Side-chain substitutions in a minibinder against an AraC-family regulator

The starting minibinder, 89 residues long, covered a largely hydrophobic helical surface and an adjoining loop of an AraC-family transcriptional regulator from Pseudomonadota. Its second helix made most of the contacts, and charged groups paired up around the rim.

Target sequence: MKNNAASIQQIKANLLTPAENFEQWRDGLASLFETVRPDSEREAFRADLTAYNLGSFLLGLSCASPQMFRRDRQLASAVGVDHLLVQLYVSGKCEFEADGHAGRGKTGDIVCFDMSRQMNSRTSTLEMVSVVIPRELLRLAPRTLDTLHGAVLDGETTFGTLLREHLMSMARVAPRINASESKLAAEATATLISASLSGCGPAGSDLVGGSLQAIQSYIERNLNNPALSPEMLMRHFGLSRSALYRTFEALGGIAEYIRGRRLDRAFLRLTSVGTGRGSVSKLAFACGFSNETAFSRAFRQRFGVPPRNALLETDRRTLVGTPLASPQDNWLQAWLEGLTISSN

Starting binder sequence: SETAAERMMRRFPNASFFIRVMVVRILVAEREGDREEMKKLAVELLEPFYEGGKKYAKYRNLYKQSLRFLRQYFSEEEIEEIRKKVEGR

The predicted pose of the binder on its target:
């Protein structure tokens, strides 16, 4: 097998006592989930994960005893990724809730979660092939991407069969795949996911009411849409103007909130390894500023450094290639963050 | 009054983003030769991971990452001084 340590990692939680196995599994998955053993599950717990970093996406092969998986807003904030998690149930089943929408997955089904959003899932004993893929690779409109959280693709449909067989094939070739093949595989996988999962989300009901969390999630998913505005939010959530503005009053107002989120996106882009080409004036206009000076003032006020200094420090080096996530400390978090930086 | 963790969560989209902002600020201070600003920022970097002198368990991995970064620029003695300032609040 021609793998280096940076391309494959394992969590082997099957060689110790049940309590020790669960602790290893919980700690190893902490970047993705808070895991909980069922109250009725007594002494037997085993789990294994073999994970492959394929450059543009991650592939995981796992089996595990029954448990609950949770990803709340606080955990999502602690890890800070918004990739899609696509899960093929090779065996087993789940009952889940994704942003208030209940759903189920059975053996053969493919279930998708948006890692920027809340979910919980209760599973039976399972075998699973998982993909973590940056949303930008799917090349879908933001509204379509919004429908993917909690989407279930029946494995017996045409595209269910195609995507399932593709994921099984990826699992077989992952140990031997080289860098150029991995890049092509990412494009193929993204294309199949896009074609297969579009329209499989919760029918007609895109969002739970106008809660602050639901509105913030929608804003985050639509930051690159020039039409994003308080009016767009009012129409989407069915809110009066006074209700929307009251909801965001403690955050400095809805317009300022949106501007802040766009500044955050600009910061991430300026500080990403390998982008090099960030135009400060281009980012200023993307953030809704009429000139670069106003953008630079707002940027420095928010981040404590001018935009040019943020860019120069990133280029000087290795902000991404050093210490935010180390394979020795938490390889899964390092891999997840590596995808975020390359996809922004 | 709100905790440091609550301030971080309100101001920035997530803890990883906050760490990136603080890392960039520390690197700029290092480039400017401002050692005292570096130490001040290191305290601010670690502060959200504490409550009453205890670390939040759910942020354990991000806390370890932050320490790994600081060890590139600070001695272990300096790291302990910074941690004591955070713990003493």
């Amino acid at each position: 097998m021609k793998n280096n340590a940076a391309s494959i990692q394992q969590i082997k939680a099957n060689l110790l006592t049940p309590a020790e196995n669960f602790e290893q599994w919980r700690d190893g998955l902490a970047s993705l989930f808070e895991t909980v053993r069922p109250d009725s599950e007594r002494e037997a717990f085993r789990a294994d994960l073999t994970a492959y970093n394929l450059g543009s996406f991650l592939l995981g092969l796992s089996c595990a005893s029954p448990q609950m998986f949770r990803r709340d807003r606080q955990l999502a904030s602690a890890v800070g990724v918004d990739h899609l998690l696509v899960q093929l149930y090779v065996s087993g089943k789940c009952e889940f809730e994704a942003d208030g929408h209940a759903g189920r997955g059975k053996t053969g089904d493919i279930v998708c979660f948006d890692m920027s959003r809340q979910m919980n899932s209760r599973t039976s004993t399972l075998e699973m092939v998982s993909v973590v893929i940056p949303r930008e690779l799917l090349r879908l409109a933001p509204r379509t991407l919004d429908t993917l959280h909690g989407a279930v693709l029946d494995g017996e449909t045409t595209f269910g069969t195609l995507l399932r067989e593709h994921l099984m094939s990826m699992a077989r070739v992952a140990p031997r795949i080289n860098a150029s093949e991995s890049k092509l595989a990412a494009e193929a996988t993204a294309t199949l996911i896009s074609a297969s999962l579009s329209g499989c989300g919760p029918a007609g009901s895109d969002l739970v009411g106008g809660s602050l969390q639901a509105i913030q999630s929608y804003i985050e998913r639509n930051l690159n849409n020039p039409a994003l505005s308080p009016e767009m939010l009012m129409r989407h959530f069915g809110l009066s103007r006074s209700a929307l503005y009251r909801t965001f009053e403690a955050l400095g107002g809805i317009a300022e909130y949106i501007r802040g989120r766009r500044l955050d996106r600009a910061f991430l882009r300026l500080t990403s390894v390998g982008t090099g080409r960030g135009s400060v004036s281009k980012l200023a206009f993307a953030c809704g500023f009429s000139n670069e000076t106003a953008f630079s003032r707002a940027f420095r006020q928010r981040f404590g450094v001018p935009p040019r200094n943020a860019l120069l420090e990133t280029d000087r080096r290795t902000l991404v290639g050093t210490p935010l996530a180390s394979p020795q400390d938490n390889w899964l978090q390092a891999w997840l963050e590596g995808l975020t930086i390359s996809s922004n | 009054s709100e905790t440091a963790a609550e301030r971080m969560m309100r101001r920035f989209p997530n803890a990883s983003f906050f760490i990136r902002v603080m890392v960039v600020r520390i690197l700029v201070a290092e480039r400017e030769g401002d050692r005292e600003e570096m130490k001040k920022l290191a305290v601010e970097l670690l502060e959200p991971f504490y409550e009453g002198g205890k670390k939040y368990a759910k942020y354990r991995n991000l806390y370890k990452q932050s320490l790994r970064f600081l060890r590139q620029y600070f001695s272990e003695e300096e790291i302990e001084e910074i941690r004591k300032k955070v713990e003493g609040r």

All structures and binding outcomes here came from computational prediction, not measurement. Each mutant was built from and compared with the working design, the best binder up to that point. Substituted positions always belong to the binder, and their contact partners to the target.

Mutant 1. The substitution p.Arg11Gln altered a helix 1 residue that hydrogen-bonded with target Arg302 through both its backbone and its side chain. It was predicted to be neutral and was not kept. Gln11 retained the backbone bond, suggesting that the arginine's side-chain bond contributed little.

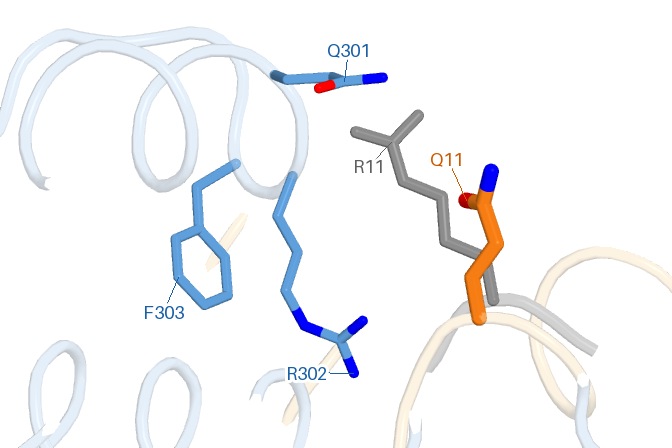
Close-up of p.Arg11Gln near target Arg302 and Phe303, with the old side chain gray, the new one orange and target residues blue. These views use one predicted model apiece and draw its polar contacts as dashes; the discussion ignores those that don't recur across predictions.

Mutant 2. Here p.Pro13Arg accompanied p.Val24Ala. Loop residue Pro13 grazed target Ser77, Arg261 and Asp264, while Val24 in helix 2 rested on Phe267, Ala310 and Leu319. Predicted affinity fell sharply, and the pair was discarded. No reliable binding arrangement emerged. Alanine may have left a hydrophobic gap, or losing proline may have loosened the loop.

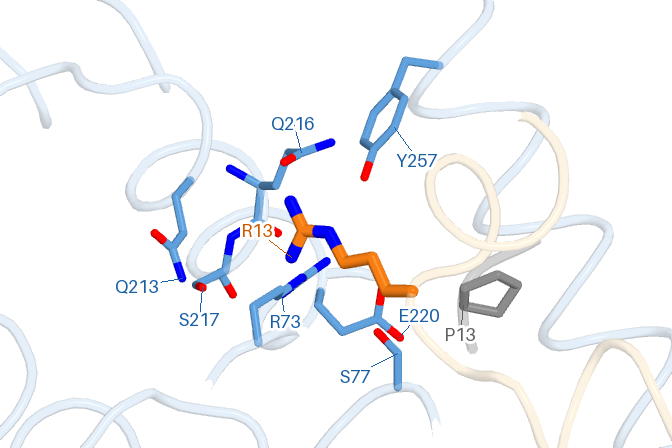
Superposed view of p.Pro13Arg near target Ser77, Gln216 and Glu220.

Mutant 3. This mutant combined p.Arg10Glu, at a helix 1 position without a stable partner, with p.Val28Pro, at a helix 2 position touching target Val305. It underperformed badly in silico and was dropped. The binder could not be placed with confidence. Proline lacks the amide hydrogen a helix needs, making it the likelier cause, although the charge reversal was not tested alone.

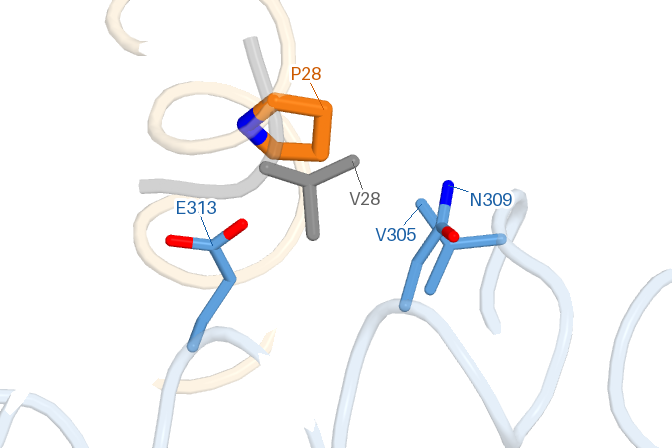
Position of p.Val28Pro beside target Val305, Asn309 and Glu313.

Mutant 4. The next pair was p.Tyr56Lys and p.Gln65Arg. Loop residue Tyr56 had no lasting contact, and Gln65 in helix 4 lay against target Leu324. Predicted affinity was higher, and this became the working design. Arg65 formed a salt bridge with target Glu337, while Lys56 remained unengaged. The new charge pair offered a plausible explanation, though neither substitution was isolated.

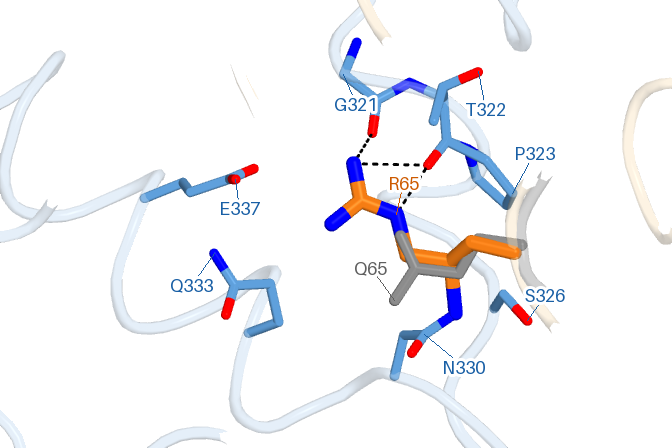
View of p.Gln65Arg with target Pro323, Asn330 and Glu337.

Mutant 5. The substitutions p.Ile19Thr and p.Arg65Ile replaced a helix 2 residue then lacking steady contacts and the arginine paired with target Glu337. Predicted affinity was essentially unchanged, so the working design stood. Both new residues touched target Leu324, and Ile65 also reached Ala325. Nonpolar contact may have compensated for the lost salt bridge.

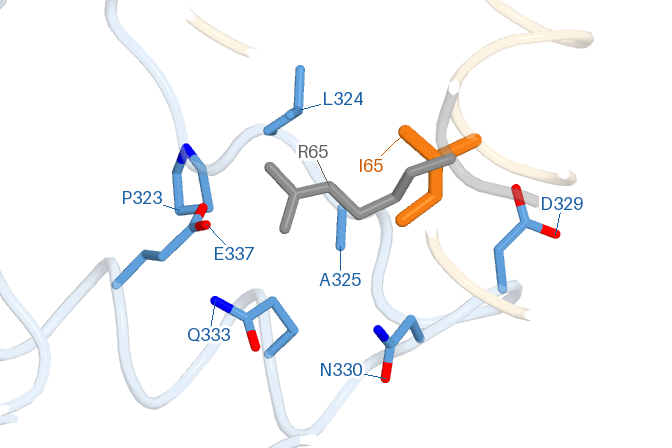
Surroundings of p.Arg65Ile, including target Leu324, Ala325 and Glu337.

Mutant 6. In this mutant, p.Arg11Leu was joined by p.Arg20Pro. The backbone of Arg11 bonded to target Arg302, and Arg20 in helix 2 leaned on Phe267 and Leu268. The combination was predicted to be strongly deleterious and was rejected. It yielded no dependable model of the complex. Since position 11 had tolerated glutamine, proline disrupting the main binding helix seemed the more probable cause.

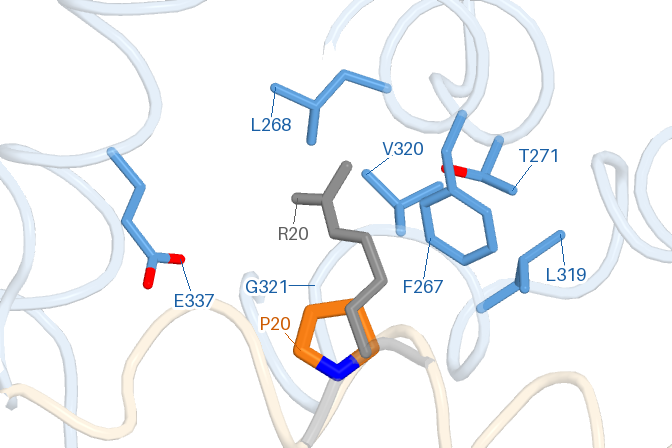
Superposed view of p.Arg20Pro near target Phe267, Leu268 and Thr271.

Mutant 7. The pair p.Pro13Glu and p.Arg31Ile removed a proline resting on target Arg261 and Asp264, and a helix 2 arginine that paired with Glu313 but lay near the like-charged Arg316. Predicted affinity was lower, and neither was retained. The binder shifted, with Glu13 meeting target Pro142 and Ile31 only skimming its neighbours. Either an altered loop or the missing salt bridge could have been responsible.

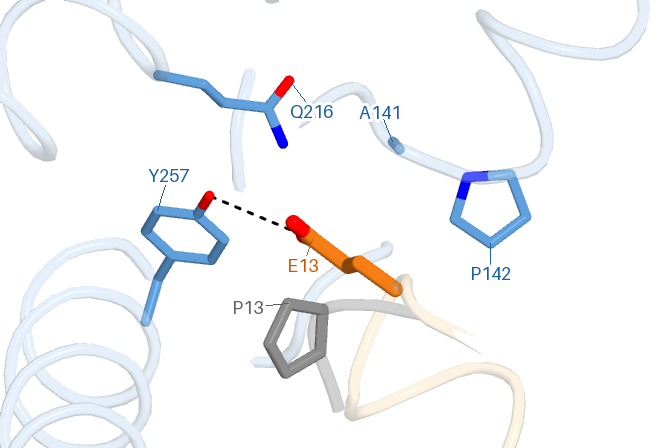
Superposed view of p.Pro13Glu with target Pro142, Gln216 and Tyr257.

Mutant 8. Next came p.Val21Phe with p.Arg65Ser. Val21 in helix 2 sat against target Phe267 and Phe303, and Arg65 paired with Glu337. Predicted affinity dropped steeply, and the mutant was set aside. Phe21 kept both partners and Ser65 touched target Leu324, but binder Phe12 and Arg25 lost contacts. As mutant 5 had tolerated losing Arg65, crowding by the larger ring at position 21 was a reasonable suspicion.

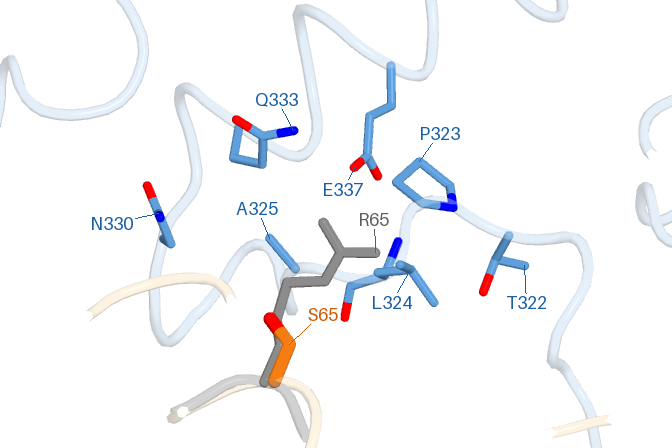
Close-up of p.Arg65Ser near target Leu324 and Glu337.

Mutant 9. Helix 4 received p.Lys58Tyr and p.Phe69Trp. Lys58 had only brushed target Gln74, and Phe69 no longer had a steady partner. The mutant outperformed the working design in silico and replaced it. The binder shifted, Tyr58 settled against target Ala30, Ser31, Leu75, Ala78 and Val79, and Trp69 met Leu324. Large aromatic side chains probably helped by covering exposed nonpolar surface, though their individual shares were unknown.

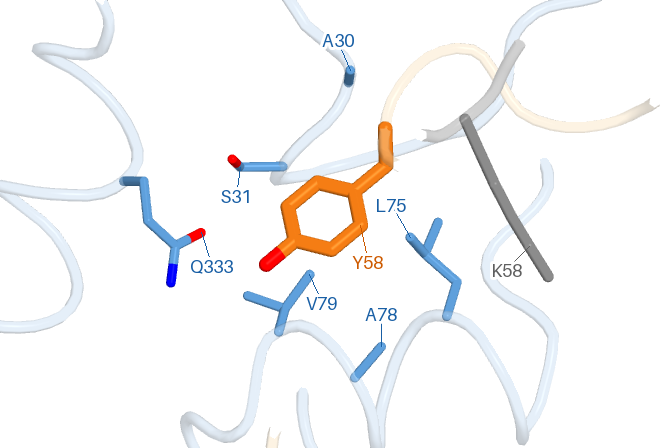
Superposed view of p.Lys58Tyr among target Ala30, Ser31, Leu75, Ala78 and Val79.

Mutant 10. This mutant carried p.Phe17Glu and p.Tyr59Phe. Phe17 in helix 2 contacted target Asp264, Phe267, Leu268 and Phe303, while Tyr59 in helix 4 touched Ala78. Predicted affinity rose, and both were carried forward. Glu17 formed a salt bridge with target Arg261, despite nearby acidic Glu220 and Asp264, and Phe59 added Gln74 to its Ala78 contact. These gains apparently outweighed the lost aromatic packing, but could not be separated.

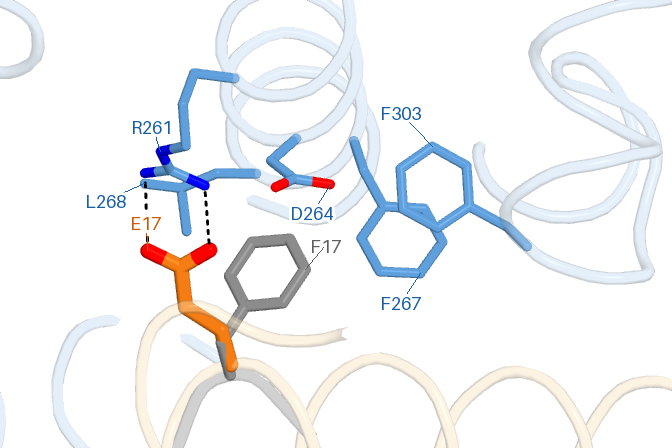
View of p.Phe17Glu with target Arg261, Asp264 and Phe267.

Mutant 11. The substitutions were p.Arg31His and p.Ala57Trp. Arg31 paired with target Glu313, while Ala57 in helix 4 touched Arg26 and bonded through its backbone to Glu34. Predicted affinity was much lower, and the working design was retained. His31 hydrogen-bonded to target Arg316 instead, and Trp57 added side-chain contact with Glu34. Binder Arg20 and Tyr58 lost hydrogen bonds to the target backbone, hinting that the added bulk or lost charge pair disturbed the fit.

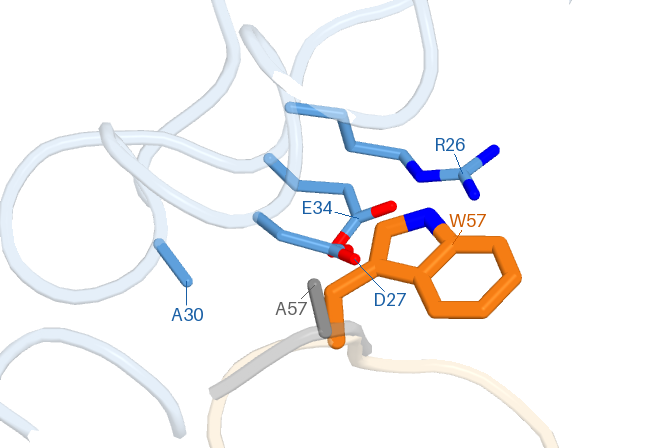
Position of p.Ala57Trp beside target Arg26, Asp27 and Glu34.

Mutant 12. A single substitution, p.Ala5Leu, enlarged a helix 1 residue that scarcely reached target Gln74. It was predicted to be beneficial and entered the working design. Leu5 made fuller contact with Gln74, so the longer side chain probably closed a gap, even though binder Arg20 and Leu27 each gave up some contact elsewhere.

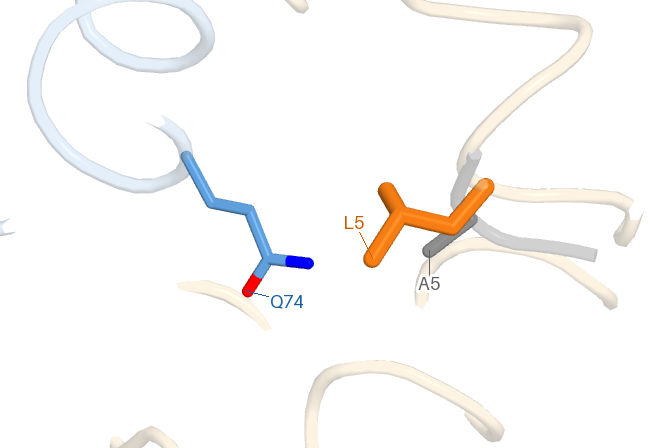
Close-up of p.Ala5Leu next to target Gln74.

Mutant 13. The substitution p.Glu32Ala shortened a helix 2 residue in marginal contact with target Asn309. Predicted affinity held level, and the change was not adopted. Ala32 had no consistent partner, suggesting that this position lay outside the useful interface.

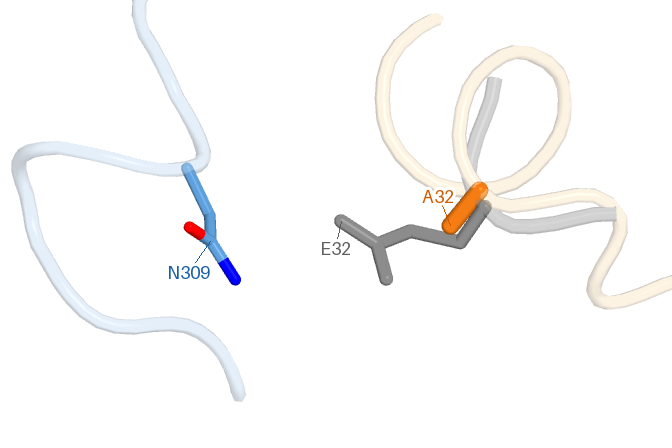
Close-up of p.Glu32Ala next to target Asn309.

Mutant 14. Here p.Val24Thr was paired with p.Arg65Gln. Val24 touched target Phe267, Thr271 and Leu319, and Arg65 by now hydrogen-bonded to Asn330. The mutant performed comparably in silico and was not kept. Thr24 exchanged Leu319 for Leu268, and Gln65 preserved the Asn330 bond. Threonine's valine-like shape and glutamine's polar tip probably explained the tolerance.

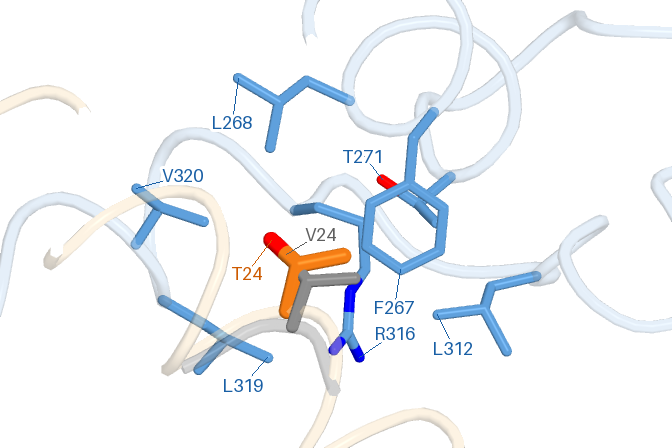
View of p.Val24Thr with target Phe267, Leu268, Thr271 and Leu319.

Mutant 15. Helix 1 received p.Leu5Val and p.Arg10Ser, at positions touching target Gln74 and Leu251, respectively. Together they were predicted to be neutral, leaving the working design in place. Val5 still reached Gln74, whereas Ser10 lost its partner. Valine appeared large enough for position 5, and the Leu251 contact seemed dispensable.

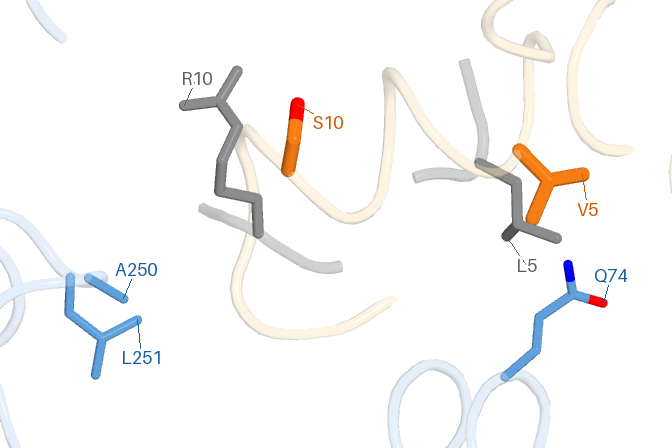
Positions of p.Leu5Val and p.Arg10Ser near target Gln74, Ala250 and Leu251.

Mutant 16. This mutant combined p.Asn14Arg and p.Leu27Ile. Loop residue Asn14 lay against target Gly80, and Leu27 in helix 2 lightly touched Leu312. It underperformed in silico and was discarded. Arg14 bonded to the Gly80 backbone and paired with target Glu220, but approached positive Arg261, while Ile27 met Glu313. Repulsion, or the hydrogen bonds lost by binder Ser16 and Tyr58, may have outweighed these gains.

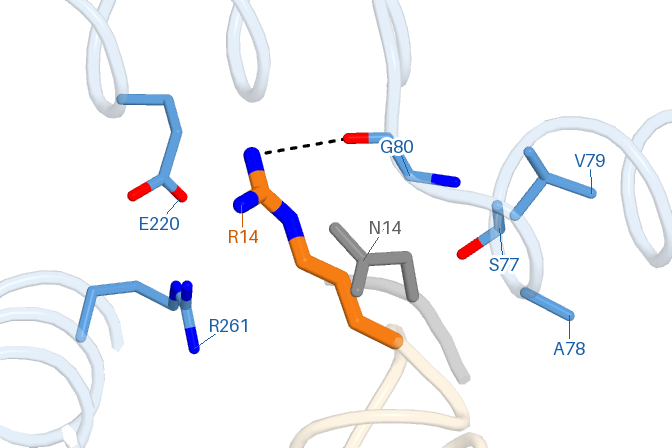
Surroundings of p.Asn14Arg, including target Gly80, Glu220 and Arg261.

Mutant 17. Helix 2 received p.Val24Leu and p.Arg25Val. Both old residues touched target Phe267, and Val24 also met Thr271 and Leu319. Predicted affinity stayed about the same, and neither was adopted. Leu24 added target Leu268 and Val25 added Phe303, but binder Val21 lost Phe267. Packing seemed to have been redistributed rather than improved.

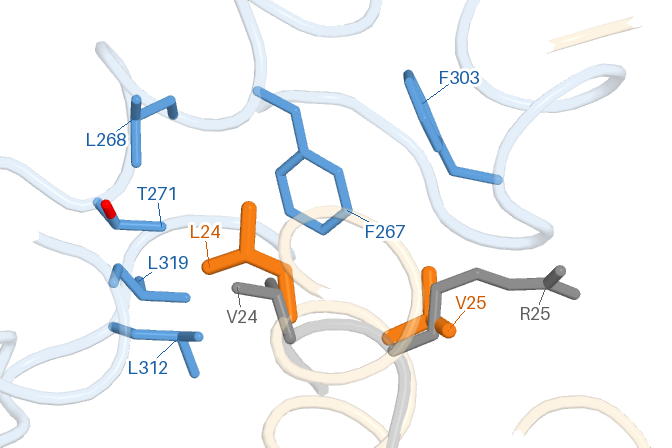
View of p.Val24Leu and p.Arg25Val with target Phe267, Leu268 and Phe303.

The best design overall was mutant 12, which carried p.Ala5Leu, p.Phe17Glu, p.Tyr56Lys, p.Lys58Tyr, p.Tyr59Phe, p.Gln65Arg and p.Phe69Trp. Its predicted affinity was far higher than that of the starting binder, and its interface was modelled with confidence.

Final binder sequence: SETALERMMRRFPNASEFIRVMVVRILVAEREGDREEMKKLAVELLEPFYEGGKKKAYFRNLYKRSLRWLRQYFSEEEIEEIRKKVEGR

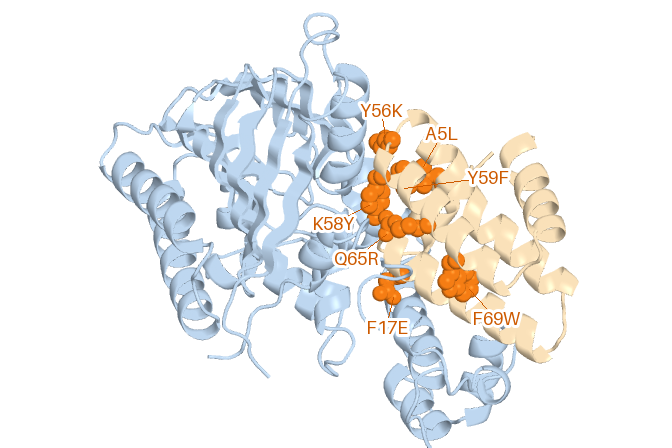
The whole final complex, with the target pale blue, the binder pale orange and side chains differing from the start as orange spheres.

The predictions favored an unbroken helix 2 across target Phe267, Leu268 and Phe303, with Arg20 and Val21 in place and valine, threonine or leucine at binder position 24. They also favored aromatic residues in helix 4: Tyr58 against target Ala30, Leu75 and Val79, Phe59 against Gln74 and Ala78, and Trp69 on Leu324. Binder position 5 suited an aliphatic side chain larger than alanine, a conclusion supported by the only gain traced to a single substitution.

At the rim, the favored design placed Glu17 by target Arg261 and Lys56 by Asp72, while binder position 65 accepted several chemistries. The predictions argued against proline within helix 2 and, more tentatively, against alanine at 24, bulky residues at 14, 21 or 57, and replacing Pro13 or Arg31. Each of those warnings came from a double mutant, so none could be assigned to one substitution with certainty.